The target was BlsA from Corynebacterium jeikeium, in a sequence that may be just one domain of the protein. Its site was a mostly helical surface with a few loop residues, and the binder was a nanobody (VHH).

Target sequence: MVTKWIQNLSQSDLALLKNFVVQSGNIKSLSAQYSVSYPTMRARLDTLIEKIKIGDEEPDTFIAQLQAYAIDRKVPSQFVQEIAEIYYTRKE

Starting nanobody: QVQLQESGGGLVQPGGSLRLSCAASGRISDNYVMSWFRQAPGKEREFVAVAGWSGSSSFYADSVQGRFTVSRDDAKNTVYLQMNSLKPEDTAVYYCAIEEFPSGGPAKEYWGQGTQVTVSA

Predicted complex (target, then binder):
Amino acid sequence: MVTKWIQNLSQSDLALLKNFVVQSGNIKSLSAQYSVSYPTMRARLDTLIEKIKIGDEEPDTFIAQLQAYAIDRKVPSQFVQEIAEIYYTRKE
Amino acid sequence: QVQLQESGGGLVQPGGSLRLSCAASGRISDNYVMSWFRQAPGKEREFVAVAGWSGSSSFYADSVQGRFTVSRDDAKNTVYLQMNSLKPEDTAVYYCAIEEFPSGGPAKEYWGQGTQVTVSA
Repeated sequence: MVTKWIQNLSQSDLALLKNFVVQSGNIKSLSAQYSVSYPTMRARLDTLIEKIKIGDEEPDTFIAQLQAYAIDRKVPSQFVQEIAEIYYTRKE
Repeated sequence: QVQLQESGGGLVQPGGSLRLSCAASGRISDNYVMSWFRQAPGKEREFVAVAGWSGSSSFYADSVQGRFTVSRDDAKNTVYLQMNSLKPEDTAVYYCAIEEFPSGGPAKEYWGQGTQVTVSA
């Protein structure tokens, strides 16, 4: 059984997580590995961190995946929240 | 296959403002970051700003912190750079970039043609 927060991660996210651990959390070394600037790596890591946090906070797997998808597709979080409210109302 | 189109450059007096736009077209994966760079004559291209995701912070070079603001219109797949309190030192060709993060190996980079910003009295 795959832990819920892992299920929300893309293959690119998983590779970045692995490389972050392999580099012992050294963001400078990680940036060099990807040939990007440090601020660029910070922005990319912030996206990964937000997706992990969603997986820990949202109990429904479908809504958690929708929220992670919205992050990847740059969809406003308010739109996803409105859908989630409709979804949970109907489940009652 | 990704194409980037910058616009909004021009001539402005010191202390003035400009808003640059960068529209992306073509197919890109969902794991990318959009950023701004600039290159003054005889100098290396330097980082200016990177657009954060909604709910994440954007990052800026020290030389522009507090004066420039990056924002996004994701419906148009466009990123903006609002440049306030412009100085002659900001004179450069400004480039938009997309950095795509694959499952391994270096990021794939896509660059626009650039737009000239000139700040002079």

All structures and binding outcomes here were computed, not measured. Numbering runs sequentially along each chain, not by an antibody scheme, and residues are the binder's unless marked as the target's.

At the start, F101 in CDR3 lay among target Y34, V36, T40, M41 and R44. Framework F47 joined V50 and F59 of CDR2 around target P39, while D30 in CDR1 and W53 in CDR2 met target K74.

Step 1 was D30F/Y32R/F101Y, with which the target was predicted to be engaged worse than by the starting design. D30 had made a backbone hydrogen bond to target K74, which Y32 only grazed. The variant could not be placed reliably. An added hydroxyl may have crowded the F101 site, or arginine may have repelled target K74, but neither effect was isolated.

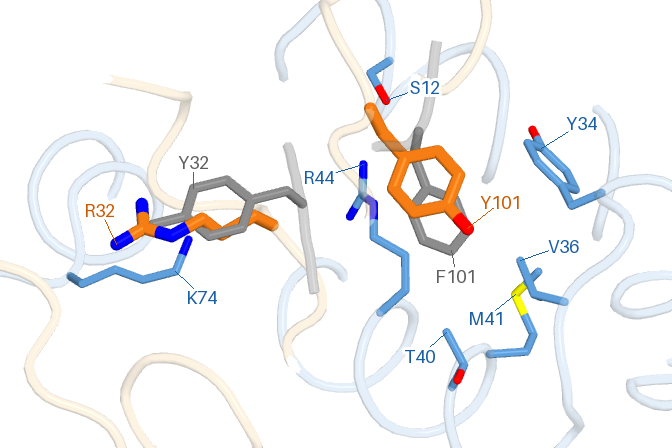
F101Y and Y32R laid onto the earlier pose near target Y34, R44 and K74, with old side chains gray, new ones orange and target residues blue. The close-ups each come from a single predicted structure, whose polar contacts are dashed; the description keeps to bonds found in a majority of the models.

Step 2, I28M, was modelled as about binding-neutral. Neither side chain kept up a contact with the target, so exchanging one hydrophobic residue for another probably mattered little. The starting design remained the running best.

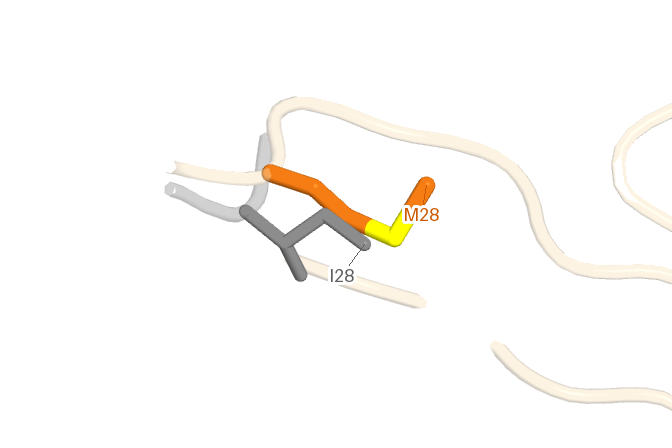
I28M, with no target residue near enough to draw.

With W53E/S57R in step 3, the predicted affinity of the binder rose. W53 had rested against target I71 and K74, whereas E53 touched target T47 and formed a salt bridge with K74. S57 had hardly reached target D46, and the longer R57 formed a salt bridge with it, despite the positive target R42 nearby. Either charge pair could explain the gain, and both changes were carried forward.

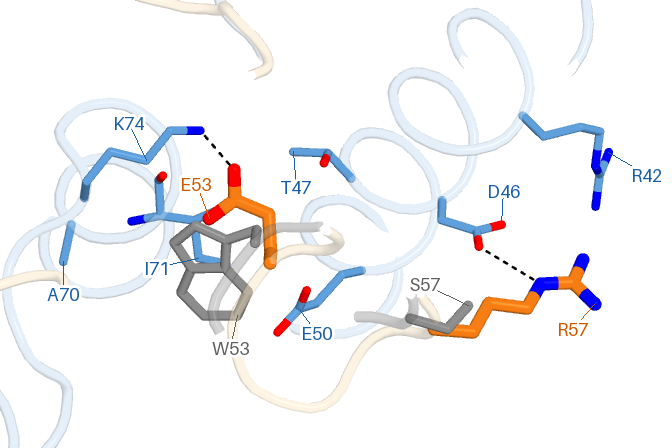
W53E and S57R with target R42, D46, T47, I71 and K74.

Under V50L in step 4, computed affinity went down sharply. V50 had fitted against target P39, T40 and A43, and the leucine variant had no dependable pose. Leucine is also hydrophobic, which suggests that size or shape was the problem so close to the target helix.

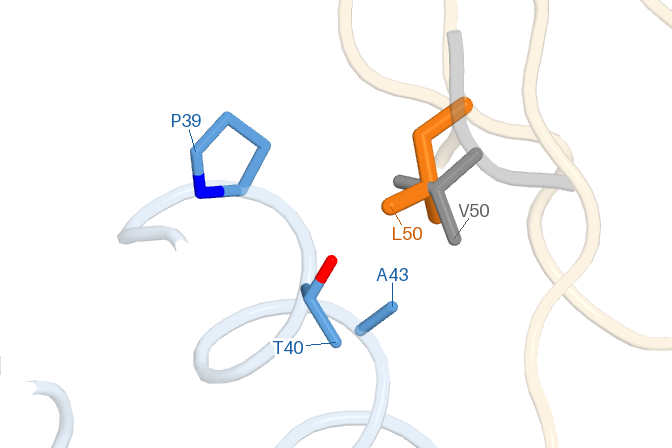
V50L with target P39, T40 and A43.

With Y32K/S103A/G105A in place in step 5, the target was engaged worse in the model than by the running best. K32 lost the packing and backbone hydrogen bond that Y32 by then made with target K74. A103 still touched target Q11, and A105 packed more closely against target Q33 and Y34. The lost tyrosine contacts were a plausible but unproven cause.

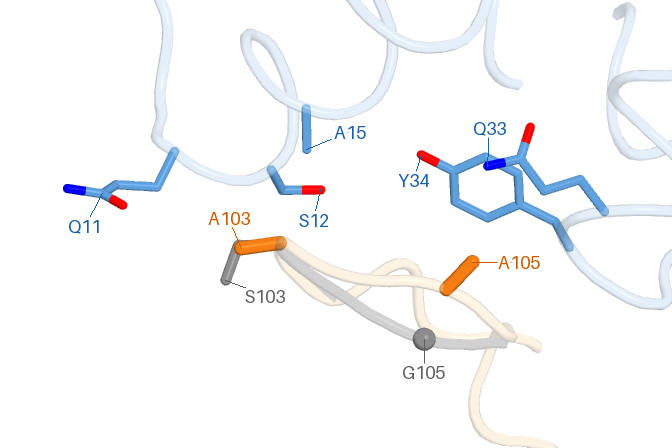
S103A and G105A with target Q11, Q33 and Y34.

Step 6, A51G, was a predicted gain for binding and entered the running best. Neither residue had a lasting target contact. Elsewhere, I28 gained a backbone hydrogen bond to target R73, and R57 added packing and a backbone hydrogen bond with target D46, while E53 left target T47. Glycine may have acted indirectly, letting CDR2 settle differently.

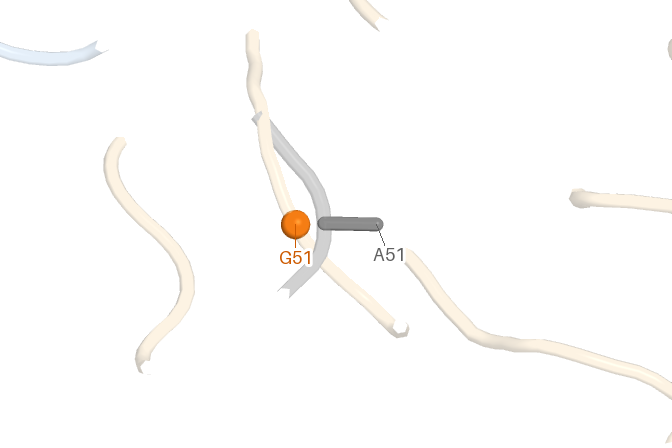
A51G, with no target residue in drawing range.

With E99R in step 7, predicted affinity fell. E99 had packed against target T40 and hydrogen-bonded to it. The binder now adopted another pose, with R99 against target Y69 and near the positive target R73. The longer, oppositely charged side chain probably could not replace glutamate as a partner for the threonine hydroxyl.

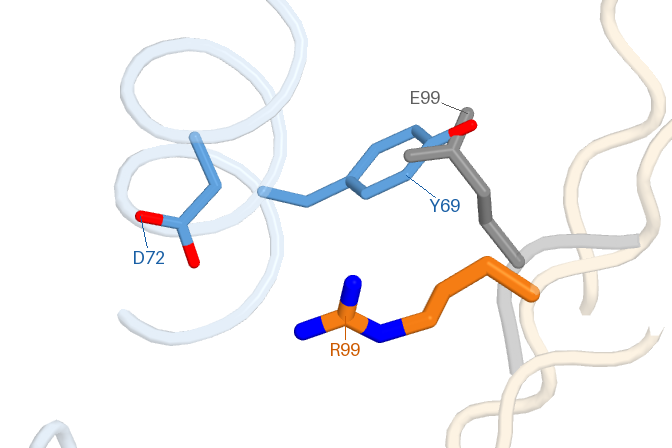
E99R with target Y69 and D72, the old binder laid onto the new pose.

Under S56A/R57G/S103R in step 8, modelled affinity went down steeply, and no reliable pose emerged. S56 had only skimmed the target, and S103 had touched target Q11. Glycine at 57 removed the side chain that paired with target D46, a likely cost, though this step could not apportion the loss.

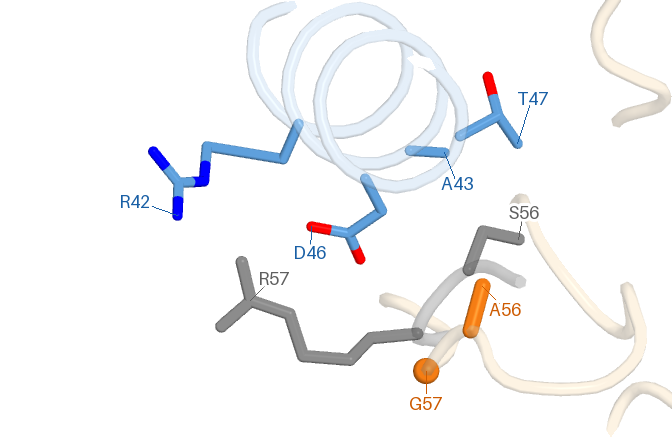
R57G and S56A laid onto the earlier pose near target R42, A43, D46 and T47.

With F101L in step 9, the target was predicted to be engaged far worse than by the running best. F101 had packed among target Y34, V36, T40, M41 and R44, with a backbone hydrogen bond to target S12. The variant's placement was uncertain, perhaps because leucine lacks the broad, flat ring that spanned this patch.

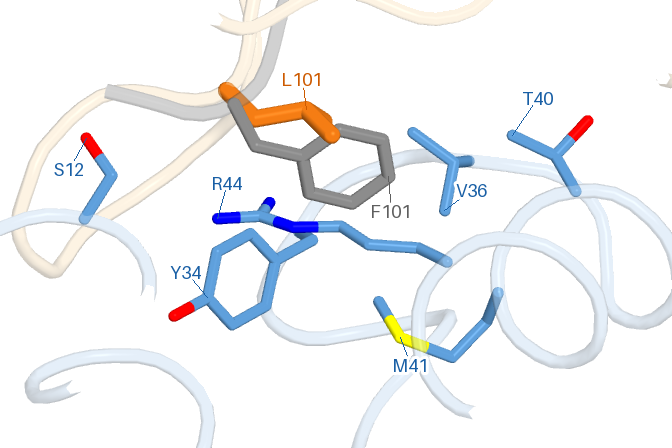
F101L with target S12, Y34, V36, T40, M41 and R44.

Step 10, R57G alone, was a large loss for predicted binding. The arginine that had bridged to target D46 was gone, and the binder found no convincing pose. This pointed to the salt bridge as an anchor, although glycine may also have loosened the loop.

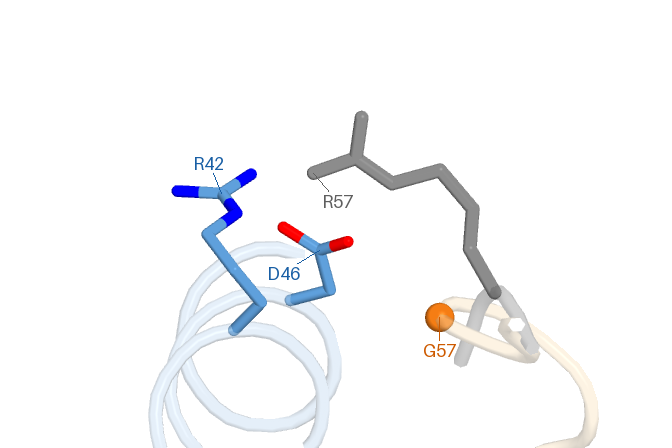
R57G with target R42 and D46.

With S56A/S103R in step 11, computed affinity fell a long way. The pose shifted, taking residue 56 from the edge of target A43, D46 and T47 to the edge of target E82, I83 and I86, and residue 103 lost target Q11. Both parts of step 8 were therefore damaging separately, though the two serine changes were not told apart.

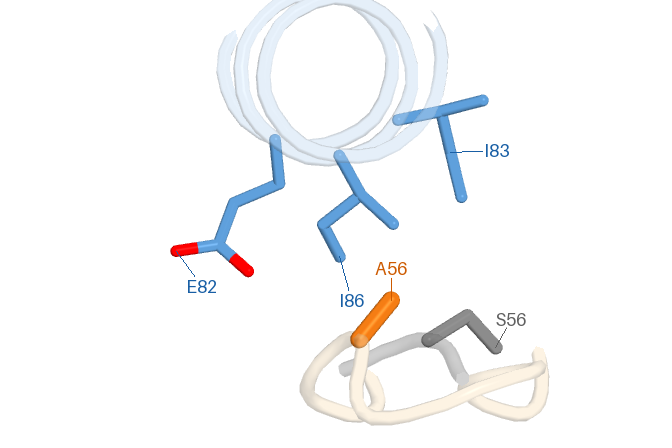
S56A with target E82, I83 and I86, the old binder laid onto the new pose.

Under D30Y/E53W/S103T in step 12, predicted affinity went up, and all three changes were kept. The restored W53 lay against target K74 without the salt bridge. Residue 30 moved its light contact from target S12 to D72 and R73, and residue 103 left target Q11 to brush S12 and Y34.

The gain may have come through their neighbours. N31 left target S10 and S12 to pack against target D72 and hydrogen-bond to T47, and G104 gained a backbone hydrogen bond to target N19.

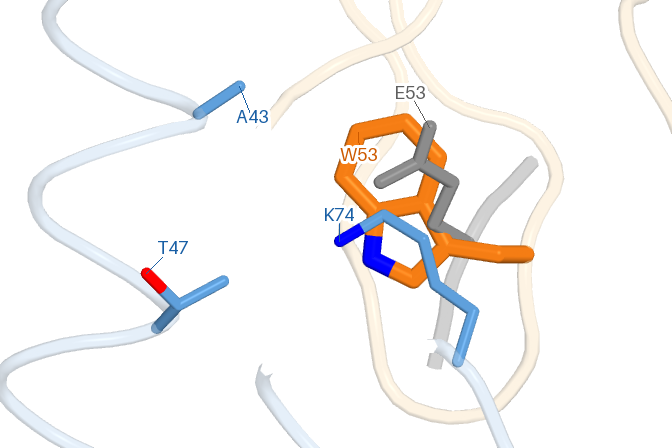
E53W with target A43, T47 and K74.

With G105N in step 13, modelled engagement of the target was far worse than for the running best. G105 had lain just within reach of target Q33 and Y34, and the variant had no trustworthy pose. Such faint contacts explained little, but asparagine may have crowded or reshaped the loop.

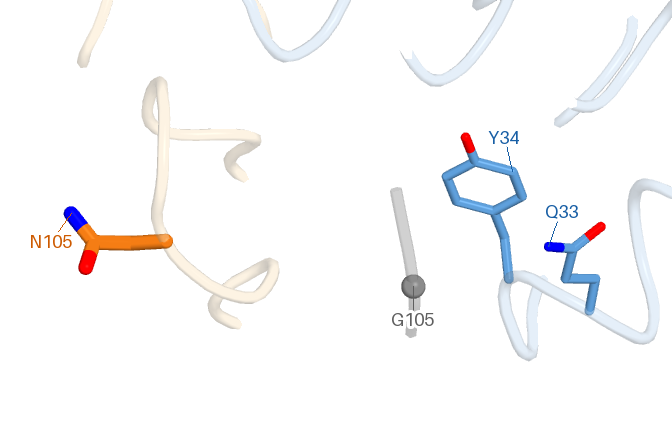
G105N laid onto the earlier pose near target Q33 and Y34.

Step 14, Y30L/P102F/G104M, was a heavy loss for computed binding. L30 packed against target Y69, D72 and R73, more contact than Y30 had made, and F102 stayed peripheral. However, M104 lost the backbone hydrogen bond to target N19, and N31 returned from target T47 and D72 to S10 and S12. These shifts may have outweighed the added packing.

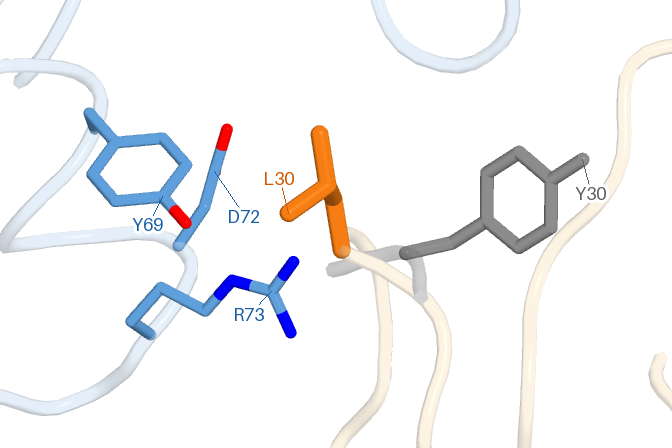
Y30L with target Y69, D72 and R73.

With R57G/A107P in step 15, expected affinity fell sharply, leaving the pose unresolved. R57G again removed the salt bridge to target D46. A107 had shared a backbone-to-backbone hydrogen bond with target Y34, which proline, rigid and lacking an amide hydrogen, could disrupt. R57G alone might have accounted for the result.

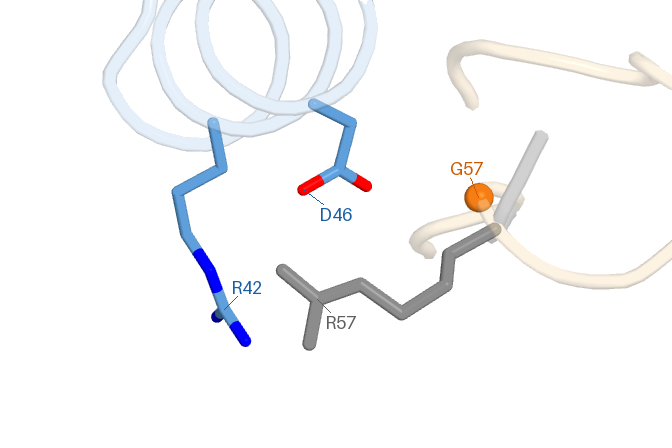
R57G laid onto the earlier pose near target R42 and D46.

Under I28V/F101L in step 16, predicted affinity went down greatly, and the binder could not be positioned with confidence. I28 had bonded to target R73 through the backbone, as valine in principle could. Losing the F101 ring from target Y34, V36 and R44 was the likelier cause, given step 9.

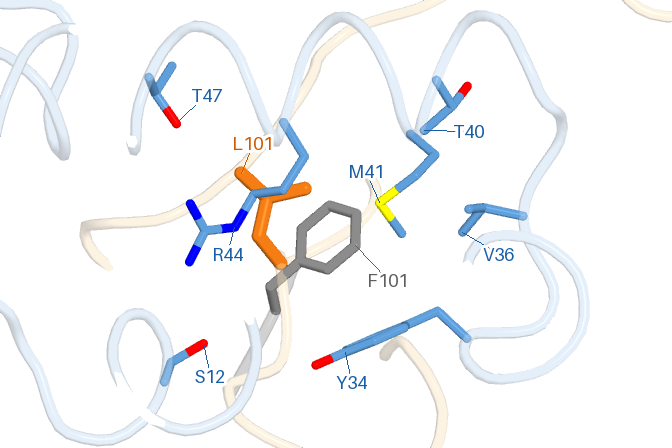
F101L laid onto the earlier pose near target S12, Y34, V36 and R44.

With F59E/T103Y in step 17, the target was predicted to be engaged about as well as by the running best, which stayed unchanged. F59 had covered target P39, R42 and A43, while E59 kept only P39. Y103, like T103, merely brushed target S12 and Y34. New packing of V33 and F101 against target T40, and of W53 against target A43, may have compensated.

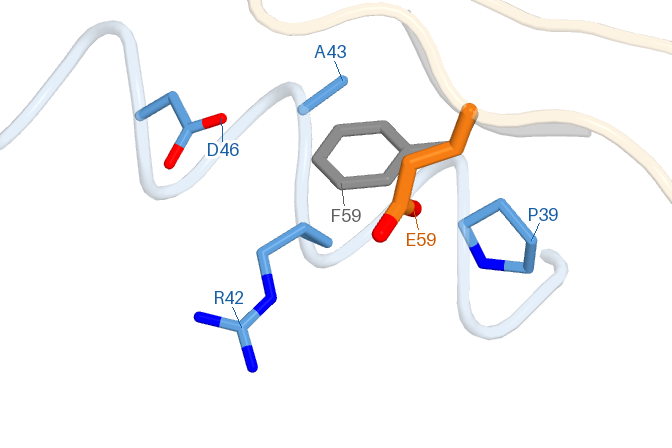
F59E with target P39, R42, A43 and D46.

Step 18, Y30T, was a loss for modelled binding. Both residues only grazed target D72, but N31 again slipped from target T47 and D72 to S10 and S12, and G104 lost its bond to target N19. Tyrosine thus seemed to help by supporting contacts elsewhere, an arrangement not seen with aspartate, leucine or threonine at 30.

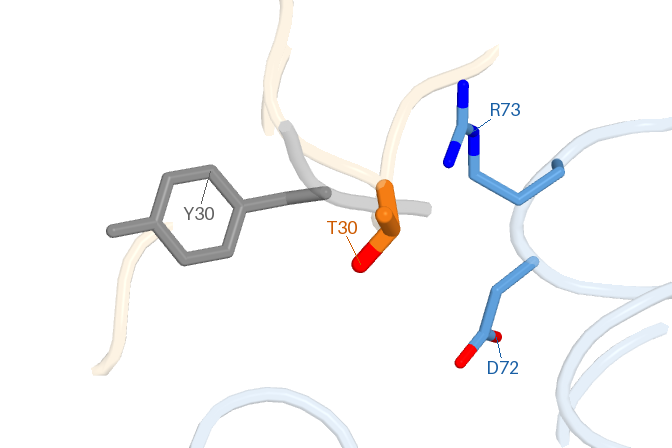
Y30T with target D72 and R73.

With V50T/G105L/A107L in step 19, computed affinity fell steeply, and no clear pose was found. Threonine put a hydroxyl where V50 had met the nonpolar target P39 and A43, while the leucines added bulk where small residues had lain beside target Y34. Any of these could have been responsible.

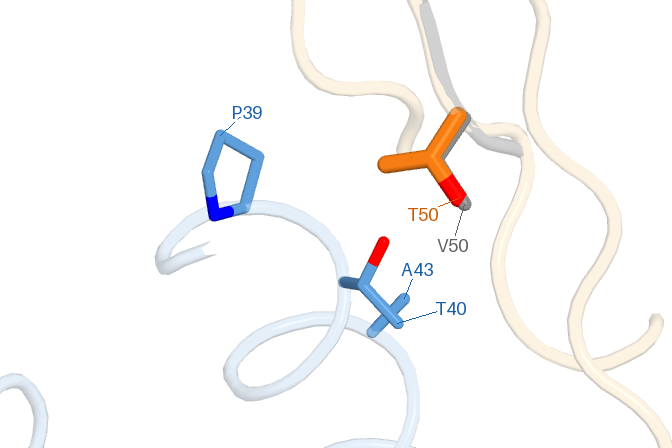
V50T laid onto the earlier pose near target P39, T40 and A43.

The best design overall came from step 12 and differed from the start by D30Y/A51G/S57R/S103T. It was predicted to bind far better than the starting nanobody, with moderate confidence in the modelled interface.

Final nanobody: QVQLQESGGGLVQPGGSLRLSCAASGRISYNYVMSWFRQAPGKEREFVAVGGWSGSRSFYADSVQGRFTVSRDDAKNTVYLQMNSLKPEDTAVYYCAIEEFPTGGPAKEYWGQGTQVTVSA

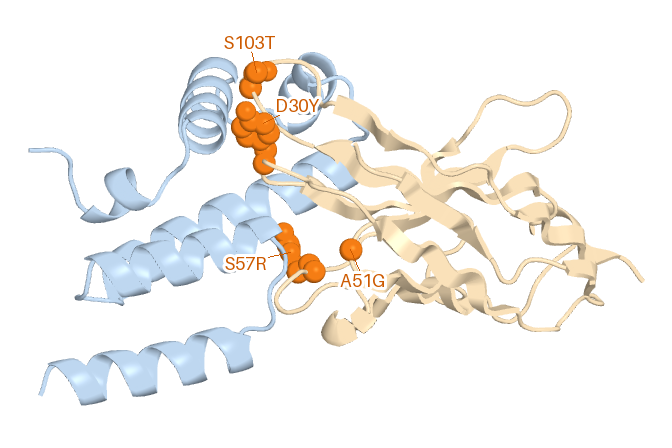
The whole final complex, with the target pale blue, the binder pale orange and side chains that differ from the start as orange spheres.

The predictions favored an interface carried by phenylalanine at 101 against target Y34, V36 and R44, arginine at 57 paired with target D46, a compact valine at 50 against target P39 and A43, and glutamate at 99 hydrogen-bonded to target T40. Tyrosine at 30 and glycine at 51 appeared to help indirectly. Positions 53 and 59 looked more tolerant, each accepting an aromatic residue or glutamate alongside other changes.

They disfavored leucine at 50 or 101, glycine at 57, arginine at 99 and asparagine at 105. Less certainly, since the evidence came from combined changes, they favored keeping Y32 beside target K74 and leaving G104 and A107 small, where their backbones bonded to target N19 and Y34.